# Editing a helical minibinder against an ArsR-type protein

The starting design was a 64-residue minibinder that laid two helices against a largely helical surface of a bacterial HTH ArsR-type domain-containing protein. All structures and binding effects here were computed, not measured.

Target sequence: MPDNVVRRDTVADTSDDLFRALADPTRRRIMDLLAERGSLTVSELAAQFPDLVASGISKHLMALRATGLVTAARQGRHQLYTIDADAMSRALVPWLARYETYWAGALTRLREAAVEPDGGDAGTL

Starting binder: MSEEVIEEIEEELELLRRILWLLRIIIRFAGGARSSEIRRIEERYEEEYRELSRYLRRARRRAR

On the binder's first helix, Ile19, Trp21, Leu22, Leu23, Ile25 and Ile26 covered a hydrophobic patch that included target Phe19, Met31, Met88, Leu92 and Leu96. Binder Glu12 and Leu16 met target Trp103, while binder Phe29 reached target Ala35 and Ile83. The second helix added further packing and salt bridges to target Glu100 and Arg111. Each mutant was built from, and compared with, the best design so far, called the baseline.

## Leu16Lys/Ile26Glu/Arg28Tyr

Leu16Lys/Ile26Glu/Arg28Tyr, binder against the target: a predicted regression from the baseline. The mutant could not be placed reliably. Binder Leu16 had touched target Trp103, and binder Ile26 target Met88, Ser89 and Leu92, so charges at these mostly nonpolar sites were plausibly costly. Binder Arg28 had only grazed the target.

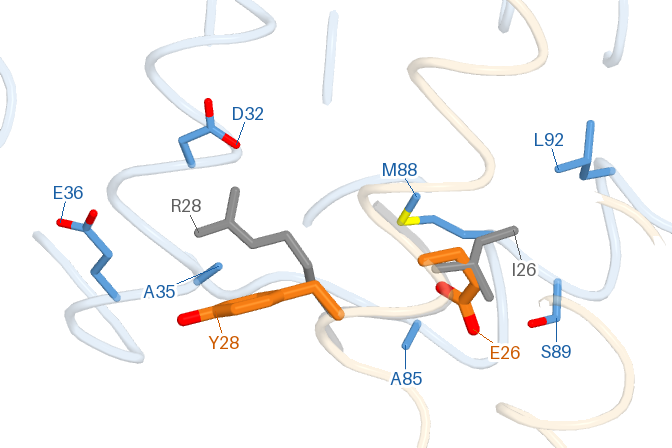
Ile26Glu/Arg28Tyr laid onto the baseline pose near target Ala35, Met88 and Leu92, with old side chains gray, new ones orange and target residues blue. Dashes in these pictures mark polar contacts in a single prediction; the discussion ignores those that don't recur across predictions.

## Trp21Tyr/Ile26Met/Phe29Glu

In this model, Trp21Tyr/Ile26Met/Phe29Glu appeared to leave the binder worse at binding the target. No dependable pose emerged. The edits shrank the ring facing target Leu22, Arg28 and Met31, reshaped binder position 26, and put a charge where phenylalanine had met target Ala35 and Ile83. Any of these could have hurt.

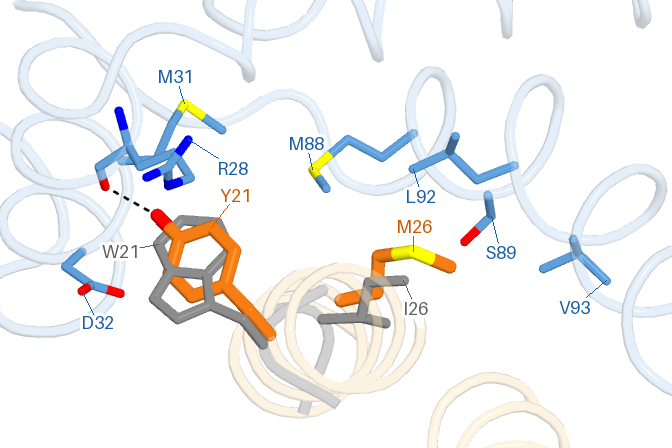
Trp21Tyr/Ile26Met with target Arg28, Met31, Met88 and Leu92.

## Leu16Gln/Phe29Met/Arg62Phe

Compared with the baseline, Leu16Gln/Phe29Met/Arg62Phe produced looser predicted binding. The binder's placement became uncertain. Glutamine made the site facing target Trp103 polar, and phenylalanine could not replace the hydrogen bond from binder Arg62 to the backbone of target Ala114. Neither possible cost could be separated from that of binder Met29.

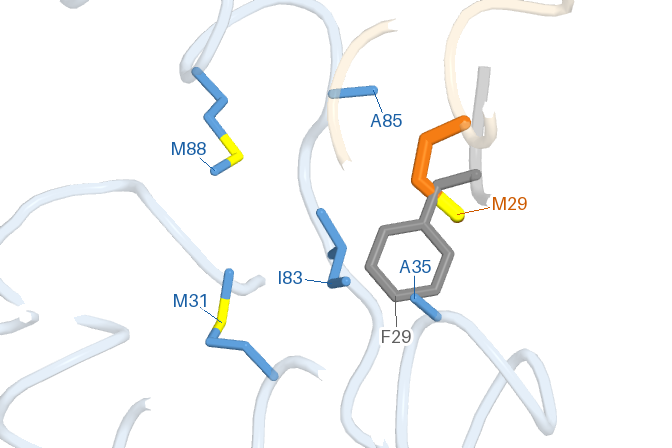
Phe29Met with target Ala35, Ile83 and Ala85.

## Glu12Leu/Leu16Val/Arg28Tyr

Glu12Leu/Leu16Val/Arg28Tyr was a computed step back from the baseline. There was no trustworthy pose to inspect. Binder Glu12 and Leu16 had both rested on target Trp103. Valine is shorter than leucine and less favorable in a helix, which may have mattered, though no edit was isolated.

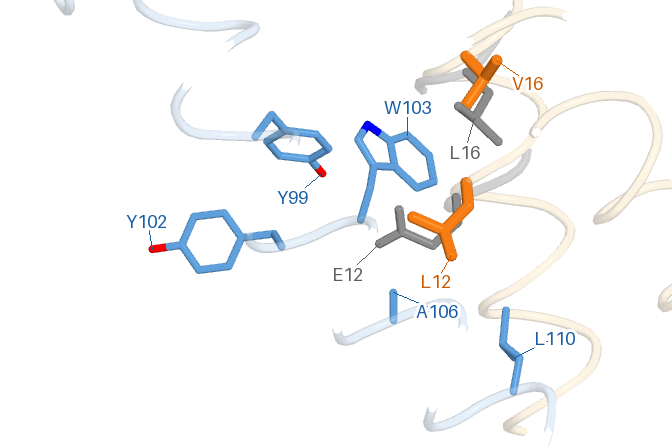
Glu12Leu/Leu16Val with target Tyr99, Tyr102 and Trp103.

## Met1Ile/Arg44Phe/Tyr55Glu

In the model, Met1Ile/Arg44Phe/Tyr55Glu left binding about the same, and the baseline stood. Binder Ile1 kept the contact with target Ala114. Binder Phe44 traded a salt bridge for packing against target Glu100 and Ala104, while binder Glu55 still touched target Arg111 without tyrosine's hydrogen bond. Gains and losses may have cancelled.

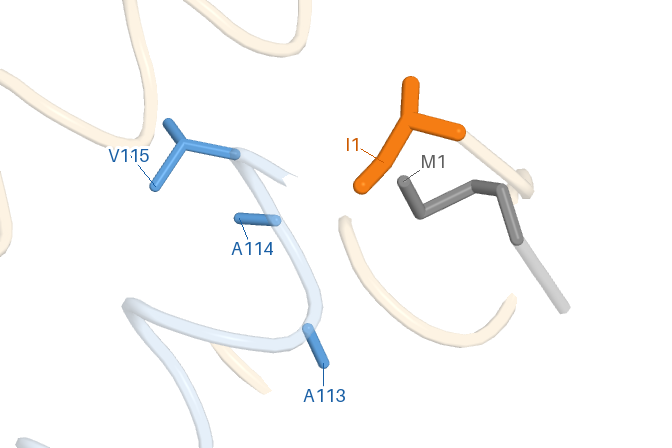
Met1Ile with target Ala113, Ala114 and Val115.

## Leu15Ile/Arg18Ile/Arg34Asn

Leu15Ile/Arg18Ile/Arg34Asn produced predicted binding roughly equivalent to the baseline and was not kept. All three original side chains had only brushed the target. Both isoleucines now met target Phe19, and binder Ile18 also reached target Leu22 and Ala23. Binder Asn34 made no lasting contact, and binder Leu22 lost target Leu18, perhaps offsetting the added packing.

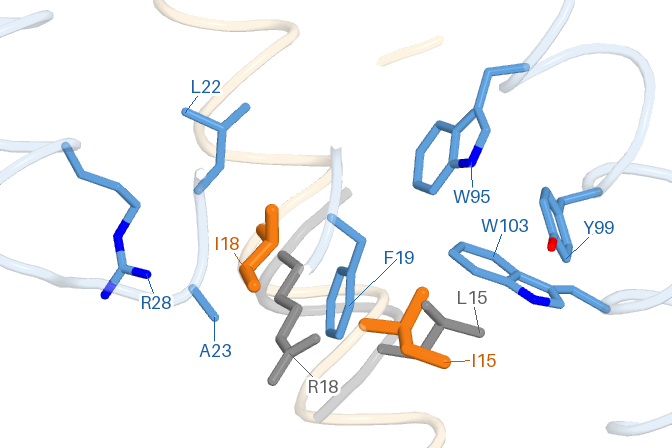
Leu15Ile/Arg18Ile with target Phe19, Leu22 and Ala23.

## Phe29Val

Phe29Val, binder against the target: a large predicted improvement, and the new baseline. Near the end of the first helix, valine retained phenylalanine's contacts with target Ala35 and Ile83 and added Ala85. The site seemed to suit a compact hydrophobic group better than a bulky ring.

Distant contacts shifted too, suggesting that the binder had reseated. Binder Glu8 exchanged packing against target Leu110 for a salt bridge with target Arg109.

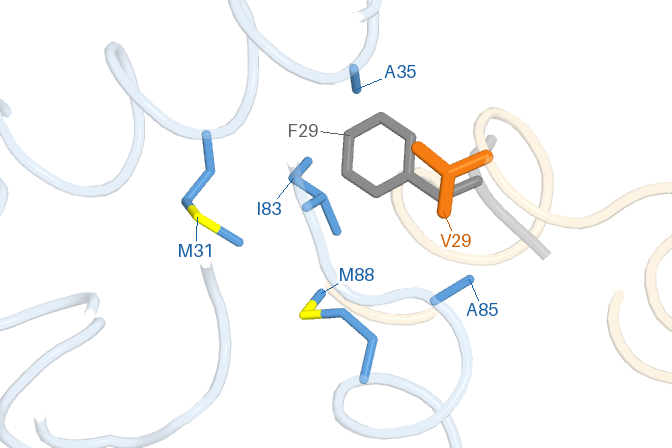
Phe29Val with target Ala35, Ile83, Ala85 and Met88.

## Glu37Leu/Ile38Glu/Glu48Arg

In this model, Glu37Leu/Ile38Glu/Glu48Arg appeared to make the binder better at binding, and all three edits were carried forward. None of these second-helix positions had held a steady contact in the preceding baseline. Binder Arg48 now formed a salt bridge with target Glu100, binder Glu38 hydrogen-bonded to target Ser89, and binder Leu37 skimmed target Val93. Replacing a negative charge with a positive one near target Glu100 probably contributed.

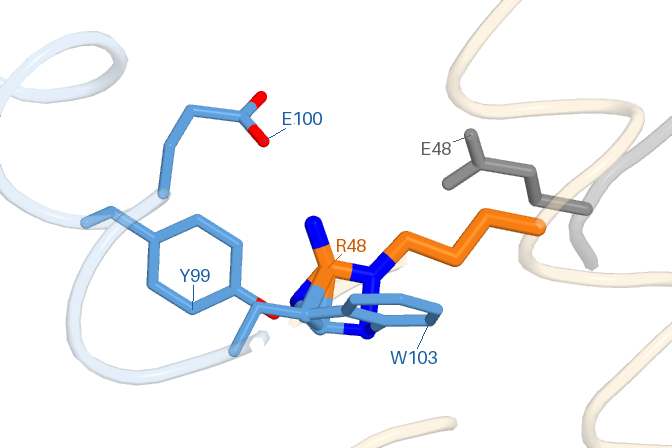
Glu48Arg with target Tyr99, Glu100 and Trp103.

## Arg48Gln

Set against the baseline, Arg48Gln produced looser modelled binding. Glutamine lay against target Trp103, but the salt bridge to target Glu100 was gone. As a lone edit, it showed that arginine mattered to the prediction, probably through its charge and reach.

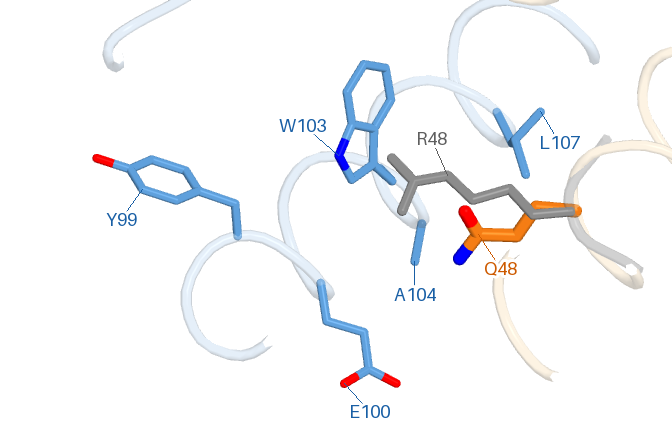
Arg48Gln with target Glu100, Trp103 and Leu107.

## Val5Ile/Glu12Tyr/Arg48Ile

Val5Ile/Glu12Tyr/Arg48Ile was a predicted regression from the baseline. Binder Val5 had rested on target Ala113, whereas isoleucine only grazed target Leu110. Binder Tyr12 and Ile48 both met target Trp103, giving up a hydrogen bond to target Tyr99 and the salt bridge to target Glu100, respectively. Given Arg48Gln, the missing bridge was a likely cost.

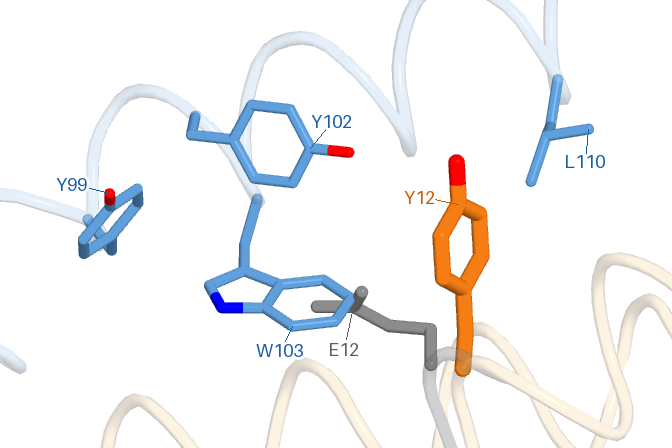
Glu12Tyr with target Tyr99, Tyr102 and Trp103.

## Leu22Ile/Glu38Pro/Arg48Lys

As modelled, Leu22Ile/Glu38Pro/Arg48Lys left the binder worse at binding. Binder Lys48 preserved the bridge to target Glu100, so that bridge alone was not enough. Binder Ile22 kept target Phe19 and Leu92 but lost target Leu18 and Leu22. Proline removed the hydrogen bond to target Ser89 and may also have disturbed the second helix.

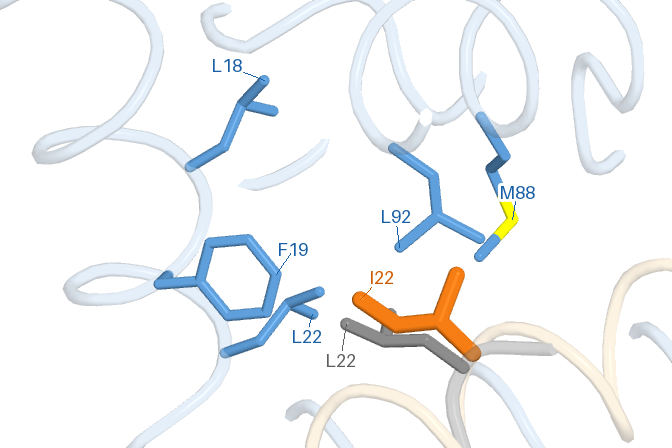
Binder Leu22Ile with target Leu18, Phe19, Leu22 and Leu92.

## Ile19Glu/Leu22Met/Tyr55Asn

Relative to the baseline, Ile19Glu/Leu22Met/Tyr55Asn produced far looser predicted binding. No reliable arrangement of the complex was found. Binder Ile19 had sat against target Phe19, Trp95 and Leu96, where burying a carboxylate would probably be expensive. Leu22Met altered the same patch, while binder Tyr55 had been only lightly in touch with target Arg111.

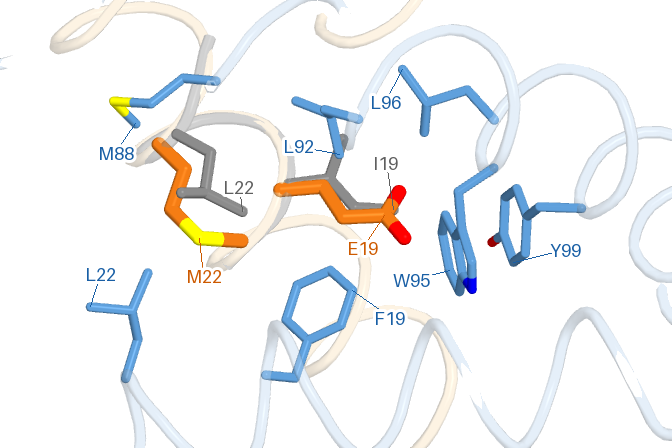
Ile19Glu/Leu22Met laid onto the baseline pose near target Phe19, Leu92, Trp95 and Leu96.

## Ile26Ala

Ile26Ala, binder against the target: a computed decline from the baseline. Alanine still reached target Met88 but no longer Ser89. Despite new contacts elsewhere, binder Ile19 lost target Leu96 and binder Ile25 lost target Ile83. Isoleucine's bulk apparently helped seat the first helix.

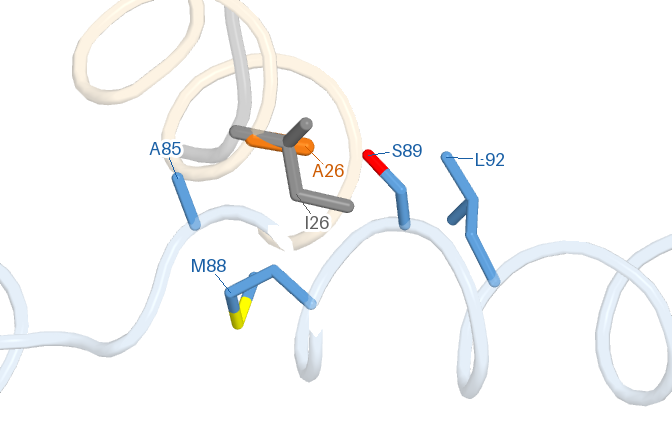
Ile26Ala with target Met88, Ser89 and Leu92.

## Met1Ser/Glu11Leu/Glu12Leu

In this model, Met1Ser/Glu11Leu/Glu12Leu appeared to improve binding, and the mutant became the baseline. Binder positions 1 and 11 had no stable target contact before or after. Position 12 exchanged its hydrogen bond and packing with target Tyr99 for contact with target Trp103, joined by binder Leu15 and Leu16.

This leucine cluster around the indole ring was a plausible source of the gain. However, Glu12Leu was never tested alone, and it had fared worse alongside Leu16Val/Arg28Tyr, so any benefit may have depended on its neighbors.

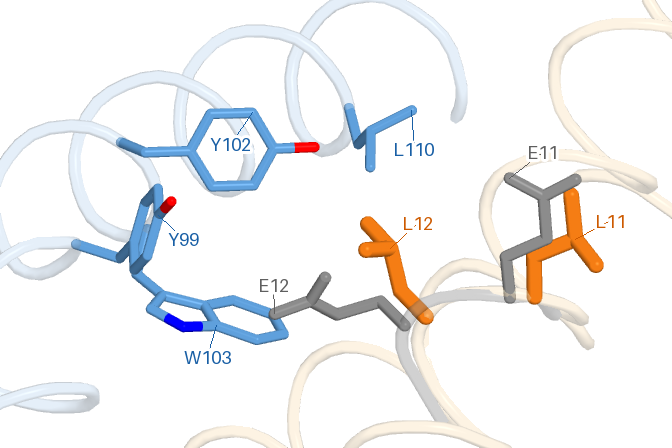
Glu11Leu/Glu12Leu with target Tyr99, Tyr102 and Trp103.

## Ile26Val/Arg34Val/Tyr45Leu

Compared with the baseline, Ile26Val/Arg34Val/Tyr45Leu gave much weaker predicted binding. Binder Val26 retained target Met88 and Ser89, but the loop edit at position 34 removed a salt bridge to target Asp86. Binder Tyr45 had packed against target Leu96 and Trp103 and hydrogen-bonded to Glu100 and Trp103, whereas leucine scarcely reached Leu96. The losses at positions 34 and 45 seemed the likelier causes.

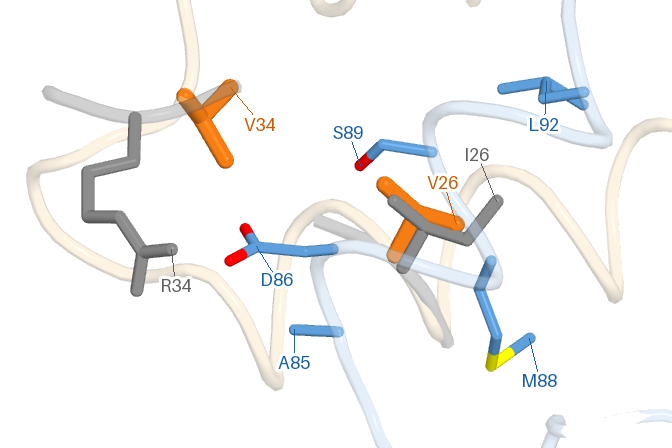
Ile26Val/Arg34Val with target Asp86, Met88 and Ser89.

## Glu8Leu/Ile25Trp/Arg44Asn

Glu8Leu/Ile25Trp/Arg44Asn was a large predicted regression from the baseline. The mutant had no well-defined placement. Binder Ile25 had fitted among target Met31, Ala35, Ile83 and Met88, a space perhaps too tight for tryptophan. The other edits removed the charges that had paired with target Arg109 and Glu100.

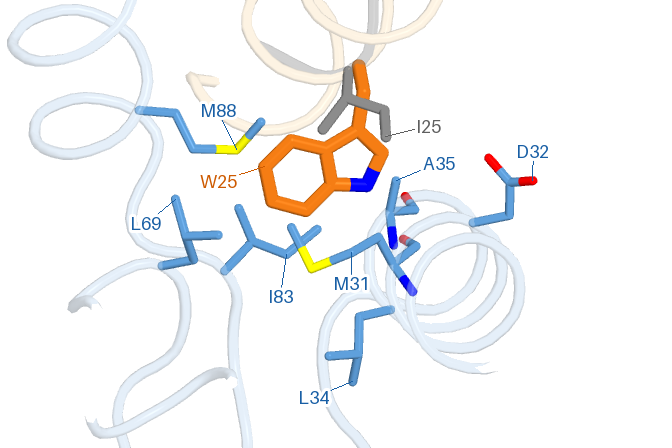
Ile25Trp laid onto the baseline pose near target Met31, Ala35, Ile83 and Met88.

## The resulting design

The best design carried Met1Ser/Glu11Leu/Glu12Leu/Phe29Val/Glu37Leu/Ile38Glu/Glu48Arg. It was predicted to bind far better than the start, with a confidently modelled interface.

Final binder: SSEEVIEEIELLLELLRRILWLLRIIIRVAGGARSSLERRIEERYEERYRELSRYLRRARRRAR

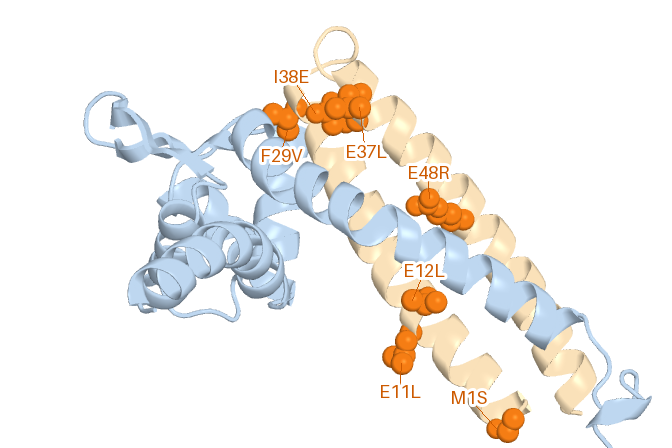
The whole final complex, with the target pale blue, the binder pale orange and side chains that differ from the start as orange spheres.

## What this target wants from a binder

The predictions favored a closely fitted hydrophobic face on the first helix. Binder Ile19, Trp21, Leu22, Leu23 and Ile25 covered the patch around target Phe19, Met31, Met88, Leu92 and Leu96. Single edits gave the clearest evidence on size: valine did far better than phenylalanine at binder position 29, yet alanine did worse than isoleucine at 26. Leucines at binder positions 12, 15 and 16 appeared to suit target Trp103.

Along the loop and second helix, the predictions favored complementary polar groups. Binder Arg48 opposite target Glu100 was the best supported. Combined edits also pointed to binder Arg34 at target Asp86, binder Glu38 at target Ser89, and a tyrosine at binder position 45 that could both pack and hydrogen-bond. Binder positions 1, 18, 44 and 55 seemed more tolerant.

The predictions argued against neutralizing binder position 48 or trimming 26 to alanine. Less certainly, because the edits came in groups, they also disfavored polar or charged side chains at binder positions 16, 19, 26 and 29, a bulky ring at 25, and proline at 38.